User: What surface does the binder cover on this target, a tetratricopeptide repeat protein from Escherichia coli?

Target: MKQDPKNDIVDALPSQRQDTPVEDMFENKLTQDNVDNVYACAYELYKKGRLDDAENLFRLLFMYDCKNVDYVIGLGAVFQLKEKYTAACGMYSLAYALDPSQIKCIFYAAQCYLAMKNYNLAADFFKLVVKESSDEKMKNQAGNYYDFIQNLLAEQPEAVDKFLEQSKT

Starting minibinder: MRKLSPKLIRKLLRPLFEAYGYFKNGRDDDFFGDDDDDDDDLSPDEREERREWNLFMAEVLKPAIIYVIGRLRQ

Folding the sequences together gives this model.
């Protein structure tokens, strides 16, 4: 029994090796798929409320690609849930500057200003979201925030604080 | 700065312009500056969080801030 023609070929193979696909796979270990998996993990940790772990992964992703708007938004979202509203607003400002089509950054910044009790600025940004967003759900949410702020400021400014405490649950 | 209200967009982007001003002037101080009154009422924990944020801004975010400010000036 000859092993088979393939073993004969191995023994007689010329010096030009066929090892390009393996070496290309090795060179491609640092692909977008590896980074995308880290992003998916960071997002799941964020959803589970493991905010310190999510922050660490979003920081790592940002260090890898500091112009990727999704990583910047992810850091902003973590800071917002950690109630670090000034930092969150800074991240959302950066995200909008990177990609002005990201109207959700205005919406999230408005939520942060509302939490900081900057009611007039928050209302202005919510109104801007209503005008400019193509996402009907976000427009409705922004409109509800705007109307709530306007009504409470006109009649009972202290009731706005109680609403904010209830919406943090 | 495109199609949206320029006044509101400037307010949205104010944190970037303030951070750029500190980097441009050679200040690596607090993002809000030493003459900012916001520090007067901070607890020790809040002061440490602000310090950590300023270090993060200076070490990690600075290249991205410089990049986007350069684009906005075009």
């Amino acid at each position: 029994m000859k092993q088979d023609p393939k073993n004969d070929i191995v023994d007689a193979l010329p010096s030009q090796r066929q090892d390009t696909p393996v070496e290309d796979m090795f060179e491609n270990k640092l692909t977008q798929d590896n980074v995308d998996n880290v992003y998916a993990c960071a997002y799941e940790l964020y959803k589970k409320g493991r905010l310190d772990d999510a922050e660490n992964l979003f920081r790592l992703l940002f260090m890898y690609d500091c112009k990727n708007v999704d990583y910047v938004i992810g850091l902003g979202a973590v800071f917002q849930l950690k109630e670090k509203y000034t930092a969150a607003c800074g991240m959302y400002s950066l995200a909008y500057a990177l990609d002005p089509s990201q109207i959700k950054c205005i919406f999230y910044a408005a939520q942060c200003y509302l939490a900081m009790k900057n009611y007039n600025l928050a209302a202005d940004f919510f109104k801007l979201v209503v005008k400019e967003s193509s996402d009907e759900k976000m427009k409705n949410q922004a409109g509800n925030y705007y109307d709530f702020i306007q009504n409470l400021l006109a009649e009972q400014p202290e009731a706005v604080d109680k609403f904010l405490e209830q919406s943090k649950t | 700065m495109r199609k949206l209200s320029p006044k509101l967009i400037r307010k949205l982007l104010r944190p970037l312009f303030e951070a750029y001003g500190y980097f441009k002037n050679g200040r690596d101080d607090d993002f809000f500056g030493d003459d900012d009154d916001d520090d007067d009422d901070l607890s020790p924990d809040e002061r440490e969080e602000r310090r950590e944020w300023n270090l993060f801004m200076a070490e990690v975010l600075k290249p991205a801030i410089i990049y986007v400010i350069g684009r906005l000036r075009q």

Reply: The site is mostly helical, running from target R59, F62 and M63, past S93, L94 and Y96, to D124, F125 and L128. Loop residues such as C66, K67 and P100 also belong to it. All structures and outcomes here are computed, and none is measured in an experiment.

User: What does L4K+P15F+A64M do to the starting binder?

Reply: It scores below the start, which remains the incumbent. The mutations fall in the opening loop, first helix and second helix, respectively. Neither design has a reliable predicted placement on the target, so contacts cannot explain the difference.

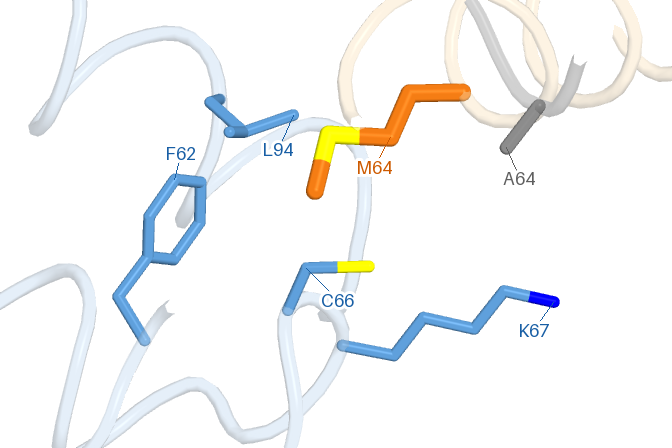
A64M is shown near target F62, C66, K67 and L94, with the old side chain gray, the new one orange and target residues blue. Each close-up shows one of several predicted models, with close polar atoms joined by dashes; only those that persist from model to model count as bonds in the text.

User: And L4F alone?

Reply: This design scores far above the start and becomes the incumbent. The binder now takes a defined position, with F4 in its opening loop resting against target Y96 and P100. A flat aromatic ring suits the rings of tyrosine and proline, and may help anchor this end.

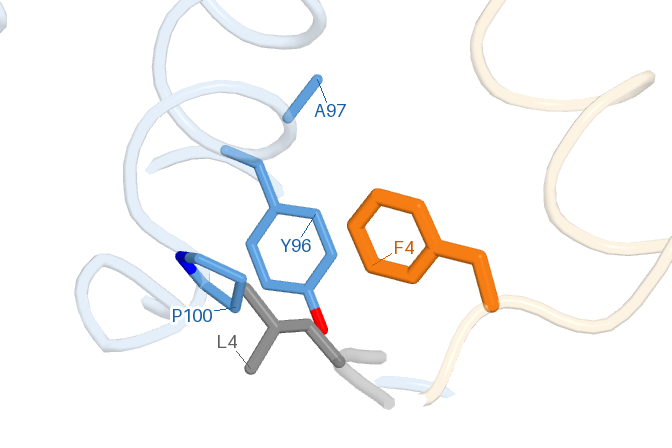
L4F is shown beside target Y96, A97 and P100.

User: How does E18F+D34I+L61T fare?

Reply: It scores far below the incumbent, and its placement becomes uncertain. Binder E18 and D34 only graze the target in the incumbent, whereas L61, in the second helix, lies against target M91. Smaller, more polar threonine could weaken that hydrophobic contact, though any of the mutations may be responsible.

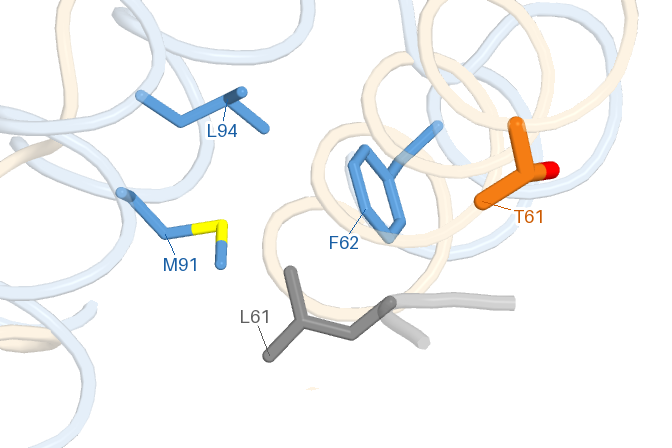
L61T is overlaid on the earlier pose, near target F62, M91 and L94.

User: What about F56M+A64M?

Reply: The pair scores far above the incumbent and is carried forward. Both lie in the second helix. Binder M56 keeps the contact phenylalanine makes with target M63. While A64 touches only target L94, M64 also reaches C66, K67 and L98, although binder F4 loses target Y96. Flexible methionines plausibly mold to this surface, but their separate contributions are unknown.

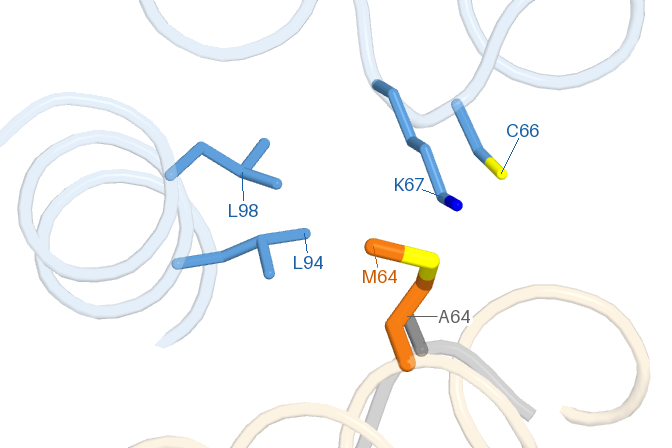
A64M is shown among target C66, K67, L94 and L98.

User: What happens with F4L+W53M?

Reply: It scores about level with the incumbent, which stays. Binder L4 touches target Y96 and A97 as well as P100. In the second helix, W53 lies against target N56, R59 and L60, while M53 meets R59 and M63. Elsewhere, the first helix gains some packing but loses other contacts, including a backbone hydrogen bond to target S93. The exchanges may roughly cancel.

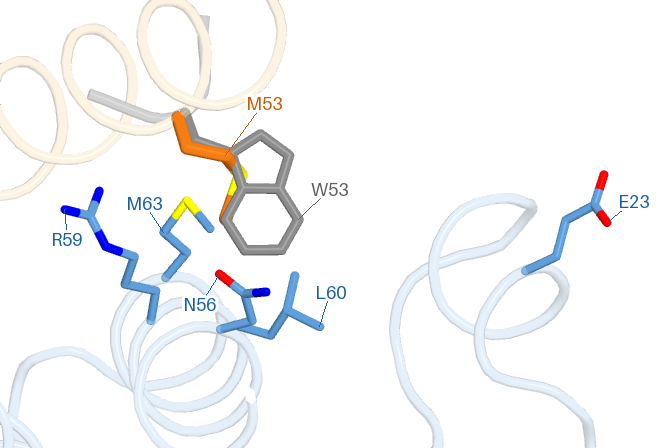
W53M is shown with target N56, R59, L60 and M63.

User: How about F4W+L8F+M57Q?

Reply: That design falls far below the incumbent. The larger rings at binder positions 4 and 8 both reach target Y96, so added contact is no guarantee of improvement. In the second helix, M57 nestles against target R59, F62 and M63; Q57 hydrogen-bonds to R59 and keeps F62 but loses M63. A polar amide may suit this greasy patch poorly, or the rings may crowd their neighbors.

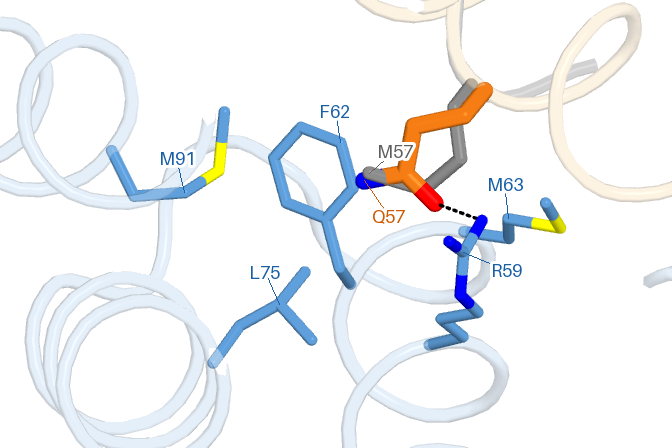
M57Q is shown with target R59, F62, M63, L75 and M91.

User: Where does P15A+L72Y land?

Reply: Above the incumbent, so both mutations are kept. Binder A15 retains proline's contact with target C89 but not S93, and alanine generally fits within a helix more comfortably. Late in the second helix, L72 has no consistent partner, whereas Y72 leans on target A97 and hydrogen-bonds to its backbone. Binder F4 also regains target Y96, and L8 and K11 settle against target L128 and L121, respectively. Either mutation could account for the gain.

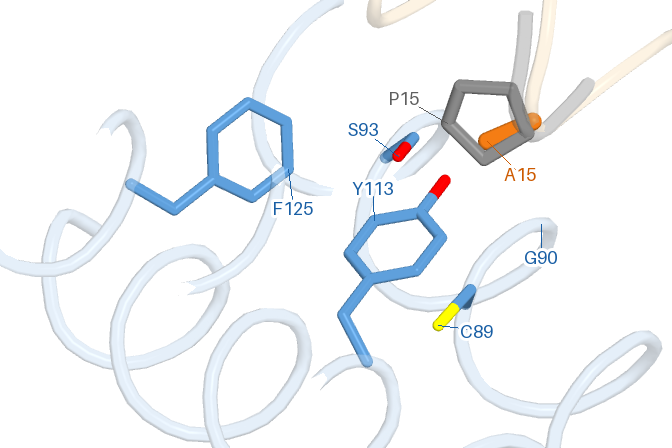
P15A is shown near target C89, G90, S93 and Y113.

User: What comes of L16R+D28E+Y72V?

Reply: It scores below the incumbent. Binder L16, in the first helix, sits against target G90 and L94, but charged R16 finds no lasting partner. Loop position 28 has none with either residue. Valine cannot make tyrosine's side-chain hydrogen bond, and V72 instead lies by target D124, F125 and L128. The binder sits differently overall, perhaps because its former anchors are gone.

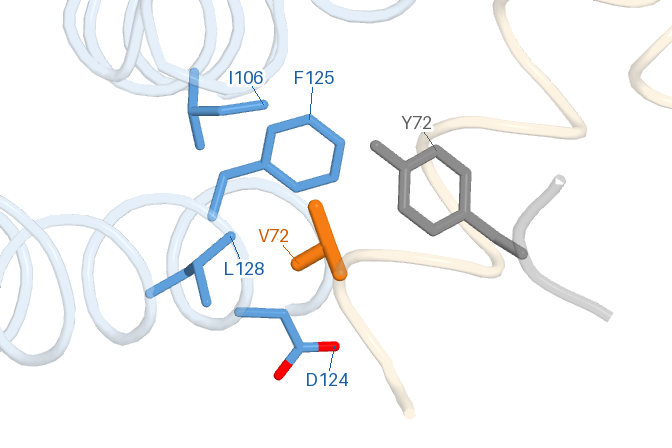
Y72V is shown in the new pose with target I106, D124, F125 and L128.

User: And F4L+F32Y+M64A?

Reply: The score is essentially unchanged, and the incumbent holds. Leucine at binder position 4 keeps target Y96 and P100, and loop position 32 makes no persistent contact either way. A64 retains only target L94, while binder L12 picks up target A97 and binder V60 picks up target M63. The long reach of M64 therefore appears dispensable in this setting.

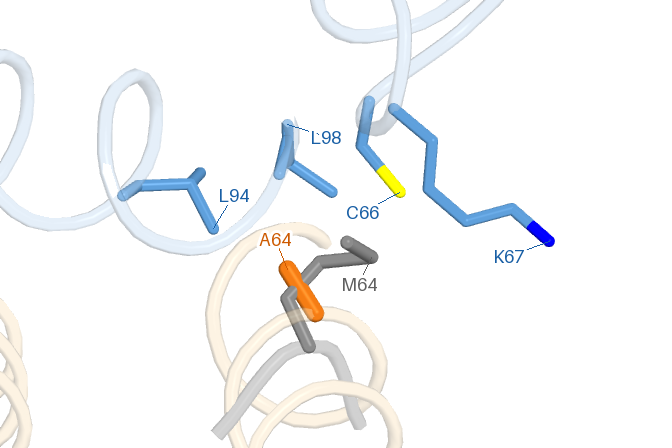
M64A is shown with target C66, K67, L94 and L98.

User: What is the result for A15Q+L16F+M57D?

Reply: It scores far below the incumbent, with no dependable placement. Binder positions 15 and 16 gain bulk where they face target C89, G90 and L94. D57 puts a short, charged group where methionine meets target R59, F62, M63 and L75. Burying that charge could be costly even beside an arginine, but crowding in the first helix is also plausible.

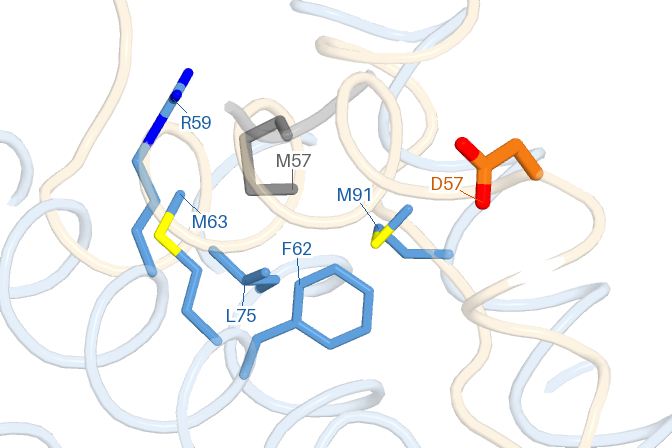
M57D is overlaid on the earlier pose, among target R59, F62, M63 and L75.

User: How does R2K+W53S+I69K compare?

Reply: This one scores above the incumbent and replaces it. In the opening loop, K2 touches target P100, where R2 has no stable contact. Binder W53 rests on target R59 and M63, with a backbone hydrogen bond to R59; small, polar S53 gives up the packing but still hydrogen-bonds to R59. Binder position 69 remains without a partner, so lysine may suit it by facing water. Binder L16 loses target G90, and binder M64 loses target L98. The contacts do not single out a cause.

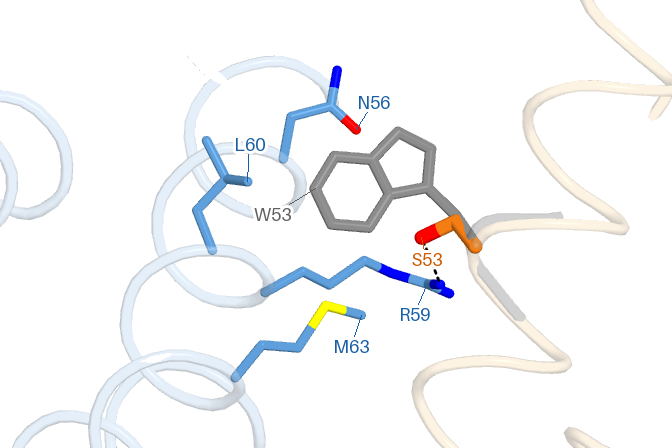
W53S is shown with target N56, R59, L60 and M63.

User: What does F4L+R27S do?

Reply: It roughly ties with the incumbent, and neither mutation is kept. Leucine covers target Y96 and P100 as phenylalanine does, and binder loop position 27 has no regular contact before or after.

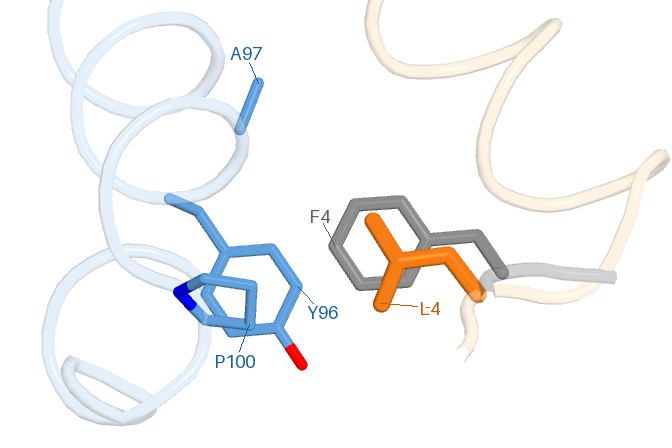
F4L is shown beside target Y96, A97 and P100.

User: And F4L+L16I+E59D?

Reply: The score is again about even, so the incumbent stands. Binder L4 keeps the same partners, while I16 retains target L94 and adds S93. Binder position 59 engages the target with neither acid. Extra packing appears against target F62 and L98 without a clear benefit. These conservative swaps probably preserve the chemistry that matters.

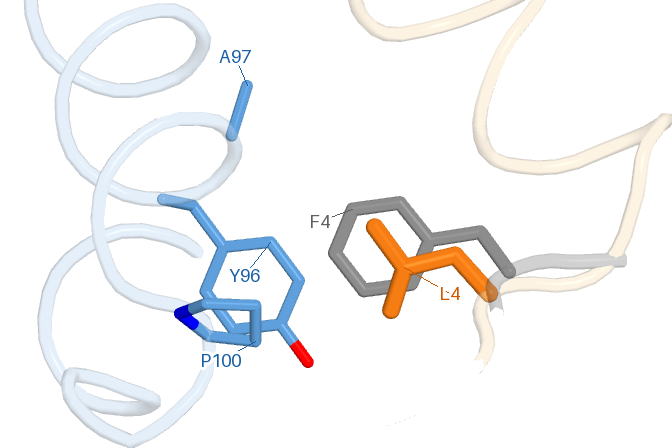
F4L is shown with target Y96, A97 and P100.

User: What about L12K+D29Y+R71Q?

Reply: The design drops far below the incumbent and has no trustworthy placement. It puts a charge at binder position 12, where leucine in the first helix presses against target S93 and Y96. It also replaces binder R71, which hydrogen-bonds to the backbone of target L98, and binder D29, which only brushes target T86. The lysine is a suspect, but the effects are entangled.

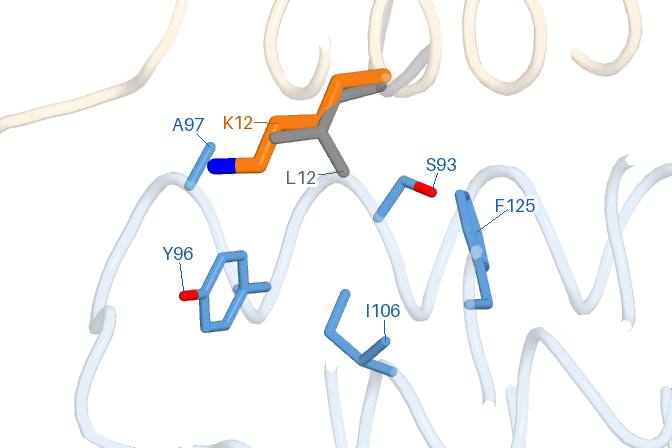
L12K is shown near target S93, Y96, A97 and F125.

User: What does L12R do by itself?

Reply: It scores far below the incumbent, which stays. This mutation alone leaves the binder without a convincing placement. The space beside target S93 and Y96 probably accommodates a compact hydrophobic side chain better than a long, charged one, which would also fit the lysine result.

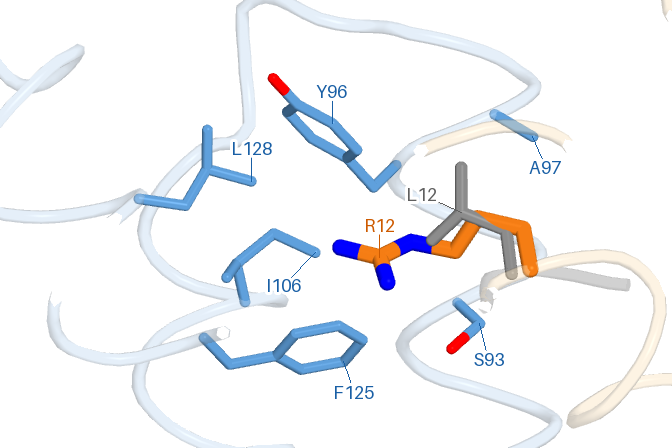
L12R is overlaid on the earlier pose, near target S93, Y96, A97 and F125.

User: Which design is best overall?

Reply: The one carrying R2K+L4F+P15A+W53S+F56M+A64M+I69K+L72Y. It scores far above the start, and its interface is predicted with confidence.

Final sequence: MKKFSPKLIRKLLRALFEAYGYFKNGRDDDFFGDDDDDDDDLSPDEREERRESNLMMAEVLKPMIIYVKGRYRQ

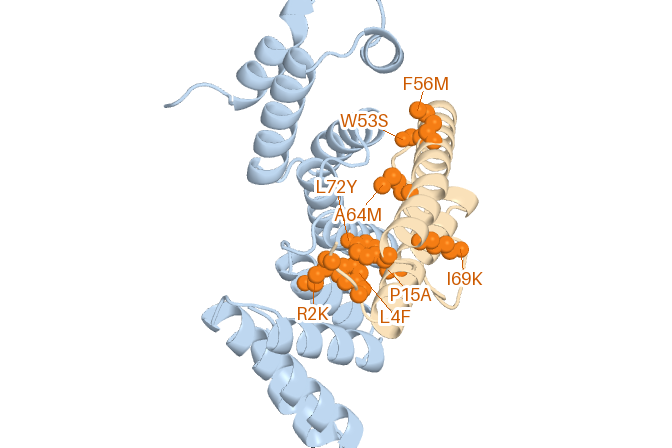
The final complex is shown with the target pale blue, the binder pale orange and side chains that differ from the start as orange spheres.

User: What does this target want from a binder?

Reply: The predictions favor a hydrophobic face spread over both binder helices. In the first, L12 meets target S93 and Y96, L16 meets L94, and Y22 and F23 cover A87. In the second, M56, M57, V60, L61 and M64 cover target F62, M63, C66, M91 and L94, although alanine can serve at position 64. Against target Y96 and P100, phenylalanine at binder position 4 gives a large early gain, and leucine does about as well in later designs.

Polar links complete the modelled interface. Binder K11 forms a salt bridge with target D124, S53 and N54 hydrogen-bond to target R59, and R71 and Y72 bond to the backbone of target L98 and A97, respectively.

The clearest thing to avoid is a long, positively charged side chain at binder position 12. Polar or charged replacements at 16, 57 and 61 also look unfavorable, though that evidence comes only from combined mutations.